User: A tryptophan on a helix stands out in this site on an archaeal DUF1805 domain-containing protein. How does my antibody Fv meet it?

Target: MDEISFEGKKYIALKQDIGNLPLIVVKAKKGYIACSYIDKETAERVGDIAAFVSGVKCLDDMKKAKIRVATTWAEDLGIREGMSVKKALELMDIE

Starting Fv: VH: QVELVQSGAEVKKPGESLKISCKGSGYNLNNYLFGWVRQAPGKGLEWMGIIRLSINATRYSPSFQGQVTISADKSISTAYLQWSSLKASDTAMYYCATLEFPMQAFDYWGQGTLVTVSS VL: DIALTQPASVSGSPGQSITISCTGTSSDVGIKLIISWYQQHPGKAPKLMIYDDSKRASGVSNRFSGSKSGNTASLTISGLQAEDEADYYCSSYLSKTHSVVFGGGTKLTVL

A model of the two together, with the target as the first chain:
Amino acid sequence: MDEISFEGKKYIALKQDIGNLPLIVVKAKKGYIACSYIDKETAERVGDIAAFVSGVKCLDDMKKAKIRVATTWAEDLGIREGMSVKKALELMDIE
Amino acid sequence: QVELVQSGAEVKKPGESLKISCKGSGYNLNNYLFGWVRQAPGKGLEWMGIIRLSINATRYSPSFQGQVTISADKSISTAYLQWSSLKASDTAMYYCATLEFPMQAFDYWGQGTLVTVSS
Amino acid sequence: DIALTQPASVSGSPGQSITISCTGTSSDVGIKLIISWYQQHPGKAPKLMIYDDSKRASGVSNRFSGSKSGNTASLTISGLQAEDEADYYCSSYLSKTHSVVFGGGTKLTVL
Repeated sequence: MDEISFEGKKYIALKQDIGNLPLIVVKAKKGYIACSYIDKETAERVGDIAAFVSGVKCLDDMKKAKIRVATTWAEDLGIREGMSVKKALELMDIE
Repeated sequence: QVELVQSGAEVKKPGESLKISCKGSGYNLNNYLFGWVRQAPGKGLEWMGIIRLSINATRYSPSFQGQVTISADKSISTAYLQWSSLKASDTAMYYCATLEFPMQAFDYWGQGTLVTVSS
Repeated sequence: DIALTQPASVSGSPGQSITISCTGTSSDVGIKLIISWYQQHPGKAPKLMIYDDSKRASGVSNRFSGSKSGNTASLTISGLQAEDEADYYCSSYLSKTHSVVFGGGTKLTVL
């Protein structure tokens, strides 16, 4: 498992080459943010707290990425389209 | 073995407050919702609301929005149902149940808590 | 606004098959319902029998089967036995709104 850091806050990450783009997931306490290889509608159906980004080629791209879409459980945490990945992860970590 | 254990029967008067509990064991809280279901004497099942303990998120049936408060203490795997002012029409059996996300169904049920509200 | 409509009662004789219907109605467009079925004996908590339209819950007899066609789900009980006499409820969890609906219930009498 890899790590990604946003201003000193560390998150567990996965980056795996699977096709023309990597599978990328960043895990927070209450949910995750992933590339769009992970299907939003499937995540919705299984009750995931999840948000998704597009076009990321490496873990560092997550630092500049914006939320494309989120599950309704993630929206309950305040996560919205256009939000930075950093802010979305912070919302997923609130106790 | 998954278990849901509810607090005991209550006899109350109109206007009194009440908080009943449902303690879960034997399962991973992150994979489940706790739901509250009412059954008035001789009547059918009515969904009251749900809570996701891991994020303290709630949803209420429109019929019960503003009538009750659903809360939880995830440290002891317990969901609560609370009235600030009971009415005689609140007399019913109250069930808690867990919904597993992949099943999208209430797979485990508590034994029920009978609440009787009478003058 | 989604409602599940069940007949109030059905009856059958031991050894027969019976079917309980559950029809979904919605004034709101195109919602595909996924149906579960619960059995409730008098004085007891409900028990999950069928989920995901047709999958039997753990420990449920293969005499119980679920199916769905269009907006109507069906619970079929084959080889009817006296212990099957109970109330039966259909239900759906609406994942996008995090809400639940129950049908009005069907009383099964075994004659």

Advisor: That is W73, touched by VH L33, R52, I55, A57 and F101 and by VL H98. All structures and binding effects here are computed, not measured. Numbering is sequential along each chain; antibody residues carry VH or VL, and the rest are the target's.

User: VH I55 touches K30, I49, W73 and L77; VH F101 touches V46, G47 and W73. Does VH I55L with F101Y improve on the parent, the best design so far?

Advisor: No, predicted binding is on a par, so the parent stays. The leucine loses K30 and L77, while the tyrosine hydrogen-bonds to W73, perhaps offsetting that.

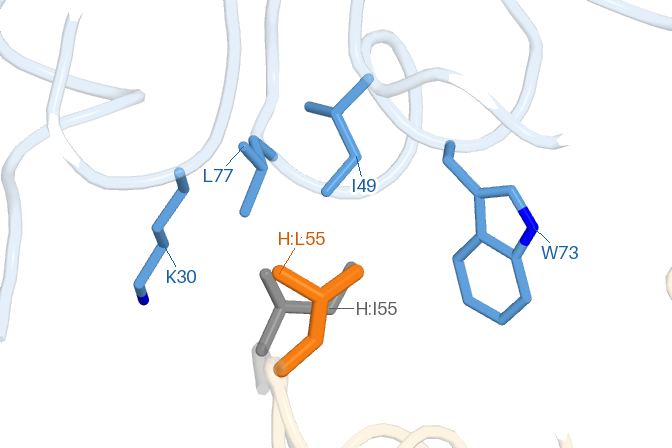
VH I55L, old side chain gray and new orange, with target K30, I49, W73 and L77 in blue. Dashes in these pictures mark polar contacts in a single prediction; the text goes by what most predictions agree on, which may be fewer bonds.

User: VL H98 lies against T72 and W73, hydrogen-bonding to T72. Is VL H98K an upgrade?

Advisor: Yes, a predicted upgrade, and the new parent. Lysine bonds to T72's backbone and forms a salt bridge with D76, which probably explains the gain.

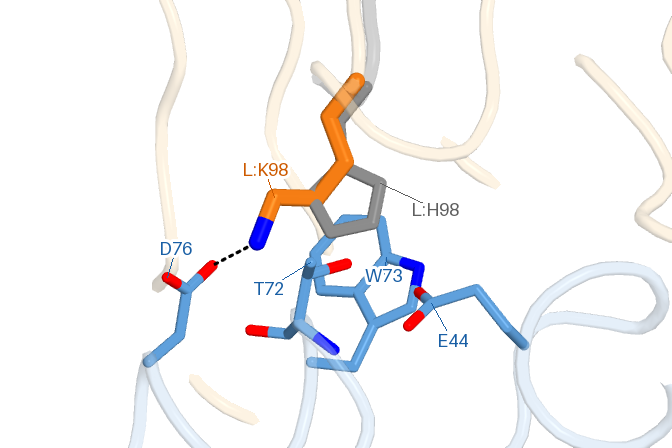
VL H98K with target T72, W73 and D76.

User: VH A57 meets W73 and D76, VL S95 grazes E44, R45 and T72, and VL K98 pairs with D76. Is VH A57V with VL S95Y and K98H likely to strengthen binding?

Advisor: Yes, likely, and all three carry forward. Valine keeps alanine's contacts, tyrosine rests against E44 and R45, and histidine hydrogen-bonds to T72, W73 and D76. Fuller packing may help, but no change earns the credit alone.

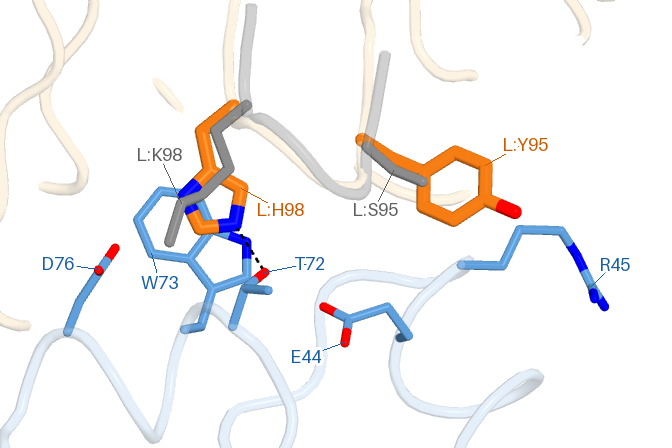
VL K98H and S95Y with target E44, R45, T72, W73 and D76.

User: VH L33 leans on W73, VL Y93 brushes it, and VL H98 bonds to T72, W73 and D76. Would you keep or drop VH L33Y with VL Y93V and H98V?

Advisor: Drop it; predicted binding suffers badly. VH Y33 still meets W73, but VL V93 has no stable contact, and VL V98 loses histidine's hydrogen bonds, plausibly part of the cost.

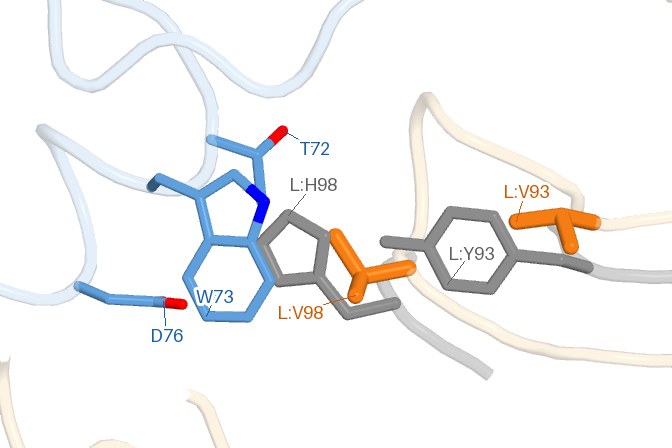
VL H98V and Y93V with target T72, W73 and D76.

User: VH L33 touches W73, VH R59 pairs with D76, and VL Y95 covers E44 and R45. Does the variant with VH L33D, VH R59K and VL Y95F improve on the parent?

Advisor: No, computed binding declines sharply. Lysine keeps the salt bridge and phenylalanine the packing, but aspartate hardly reaches W73. A charge may suit that ring poorly, though its effect isn't isolated.

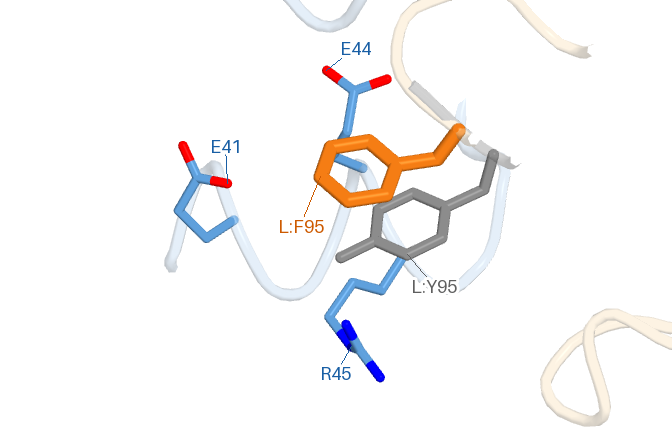
VL Y95F with target E41, E44 and R45.

User: VH R52 bonds to G47's backbone and lies on I49 and W73; VL Y93 skims W73, and VL H98 engages T72, W73 and D76. Is VH R52G with VL Y93G and H98F an upgrade?

Advisor: No, a large predicted downgrade. The binding arrangement is too uncertain to describe contacts. The glycines may remove support and loosen the loops.

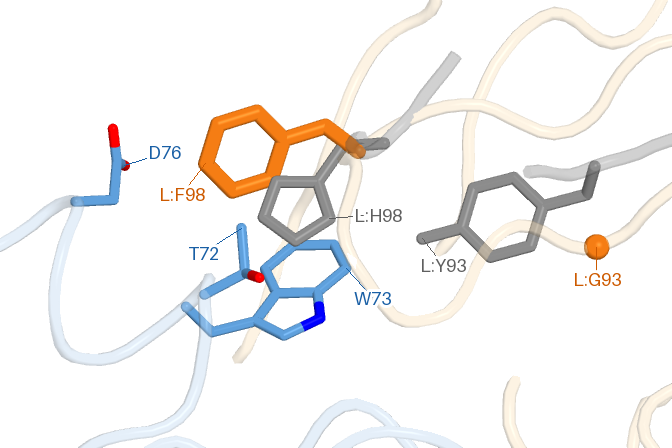
VL H98F and Y93G with target T72, W73 and D76.

User: Is VH R52W alone, replacing that arginine at G47, I49 and W73, likely to strengthen binding?

Advisor: No, it probably weakens it greatly. Tryptophan meets I49 and W73 without bonding to G47. VH I55 also loses W73 and VL H98 its D76 bond, suggesting that the ring disturbs the fit.

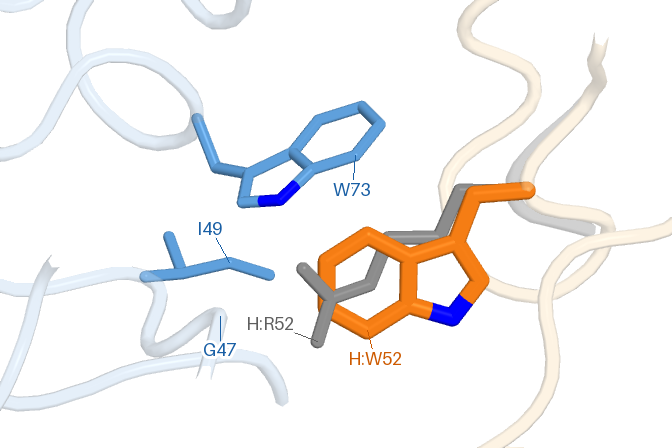
VH R52W with target G47, I49 and W73.

User: Would you keep or drop VH R52Y, facing the same residues?

Advisor: Drop it; modelled binding suffers heavily. Tyrosine also touches I49 and W73, and the same G47 and D76 bonds vanish. Rigid, bulky rings seem ill suited here.

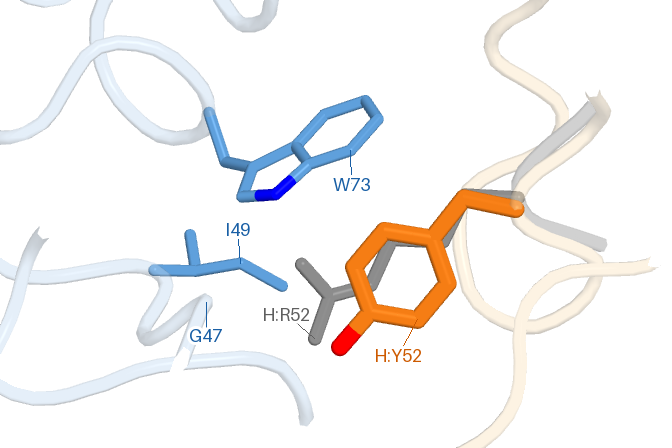
VH R52Y with target G47, I49 and W73.

User: VH S54 only grazes K30, as VL Y93 does W73. Does VH S54T with VL Y93L improve on the parent?

Advisor: No, predicted binding declines. Threonine still grazes K30, and leucine makes no lasting contact. Such small shifts don't readily explain the loss.

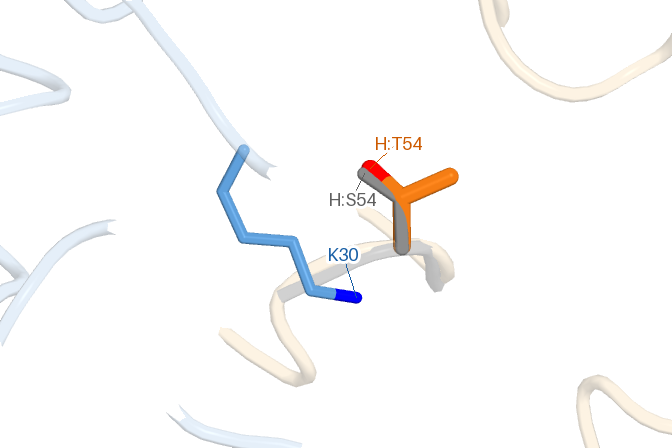
VH S54T with target K30.

User: VH Q104 lightly touches R45, and VL Y93 brushes W73. Is VH Q104L with VL Y93W an upgrade?

Advisor: No, a steep computed downgrade. Leucine settles against R45 and tryptophan against W73, so contacts leave this unexplained.

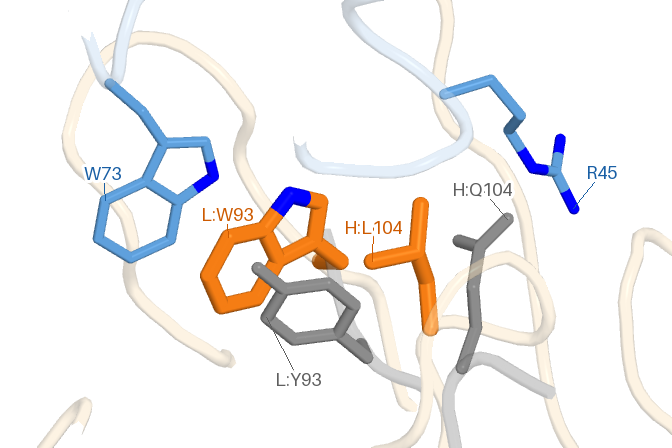
VH Q104L and VL Y93W with target R45 and W73.

User: VH R52 contacts G47, I49 and W73, VH S54 skims K30, and VH V57 meets W73 and D76. Are VH R52L, S54L and V57A together likely to strengthen binding?

Advisor: No, probably neutral, so the parent stays. VH L52 retains only W73, VH L54 rests on K30, and VH A57 keeps valine's contacts. The G47 bond is apparently dispensable here, perhaps because the new packing compensates.

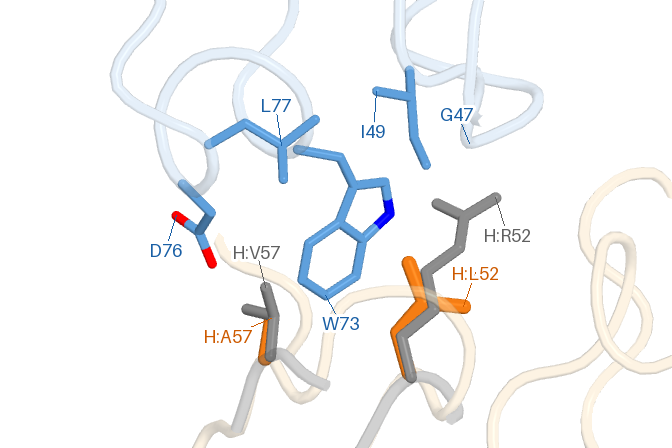
VH R52L and V57A with target G47, I49, W73 and D76.

User: VH F101 lies on G47 and W73, and VL H98 bonds to T72, W73 and D76. Would you keep or drop VH F101L with VL H98K?

Advisor: Keep it as the parent; predicted binding improves. Leucine touches only G47, while lysine bonds to T72, lies along W73 and restores its D76 salt bridge. That charge pairing plausibly helps again, though leucine's share is unknown.

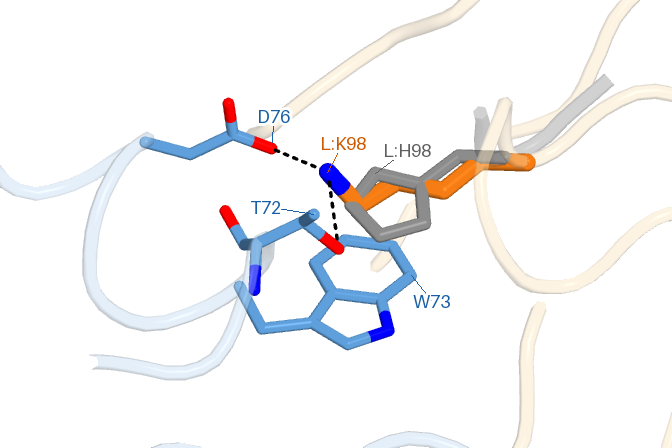
VL H98K with target T72, W73 and D76.

User: VH L101 touches G47, and VL Y95 covers E44 and R45. Does VH L101H with VL Y95I improve on the parent?

Advisor: No, modelled binding declines. Histidine adds V46 and W73, but isoleucine misses R45, and VL K98 loses its T72 bonds and W73 packing. Those losses may outweigh the gains.

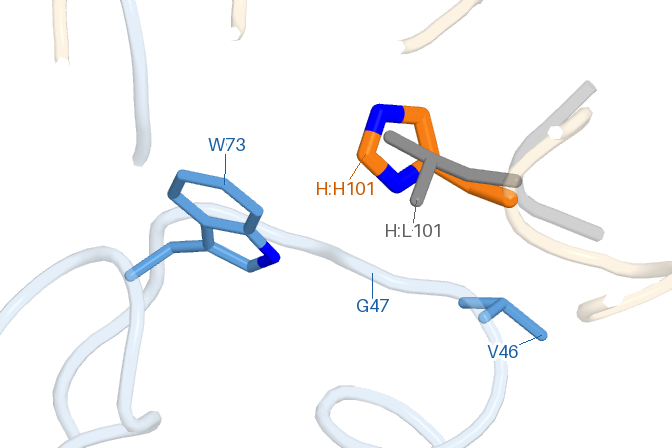
VH L101H with target V46, G47 and W73.

User: VL K98 engages T72, W73 and D76. Is VL K98W an upgrade?

Advisor: No, a predicted downgrade. Tryptophan touches the same residues but cannot form a salt bridge, and VH R59 loses its own. D76 appears to prefer positive partners.

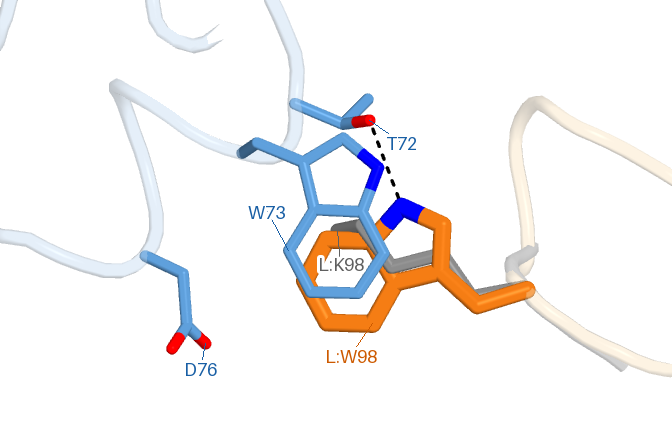
VL K98W with target T72, W73 and D76.

User: With VH L101 on G47 and VL Y95 on E44 and R45, is VH L101N plus VL Y95K likely to strengthen binding?

Advisor: No, it probably weakens it severely. Asparagine keeps G47, but lysine merely brushes E44 and T72, and VH Q104 loses a bond to R45's backbone. Losing the tyrosine's broad face may contribute.

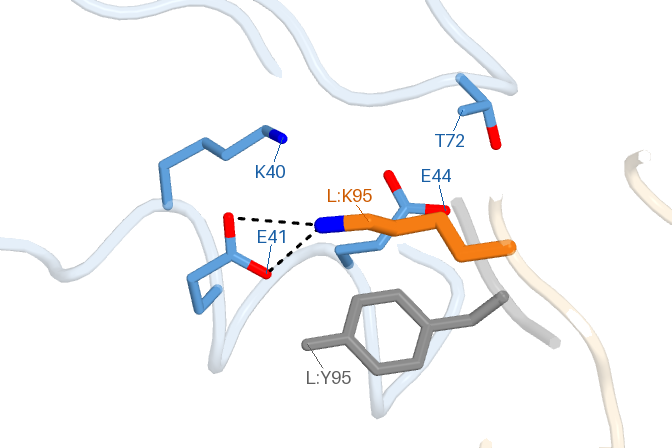
VL Y95K, the old binder laid onto the new pose, with target K40, E41, E44 and T72.

User: Which design is best overall?

Advisor: The one carrying VH A57V and F101L with VL S95Y and H98K, predicted to bind far better than the start: VH: QVELVQSGAEVKKPGESLKISCKGSGYNLNNYLFGWVRQAPGKGLEWMGIIRLSINVTRYSPSFQGQVTISADKSISTAYLQWSSLKASDTAMYYCATLELPMQAFDYWGQGTLVTVSS VL: DIALTQPASVSGSPGQSITISCTGTSSDVGIKLIISWYQQHPGKAPKLMIYDDSKRASGVSNRFSGSKSGNTASLTISGLQAEDEADYYCSSYLYKTKSVVFGGGTKLTVL

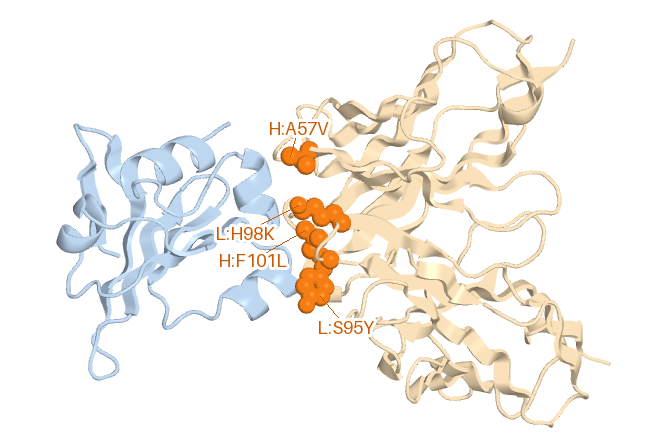
The final complex, target pale blue and binder pale orange, with side chains that differ from the start as orange spheres.

User: What does this target want from a binder?

Advisor: The predictions favor aliphatic side chains around W73, from VH L33, I55 and V57, and positive partners for D76, from VH R59 and VL K98. They also favor an aromatic face over E44 and R45, as VL Y95 provides. VH R52 and L101 meet G47, and VH Q104 bonds to R45's backbone.

They argue against aromatics at VH 52 and tryptophan at VL 98. Replacing VH L33 or VL Y93 also looks risky, though that evidence comes only from combined changes. Added contact alone does not guarantee better predicted binding.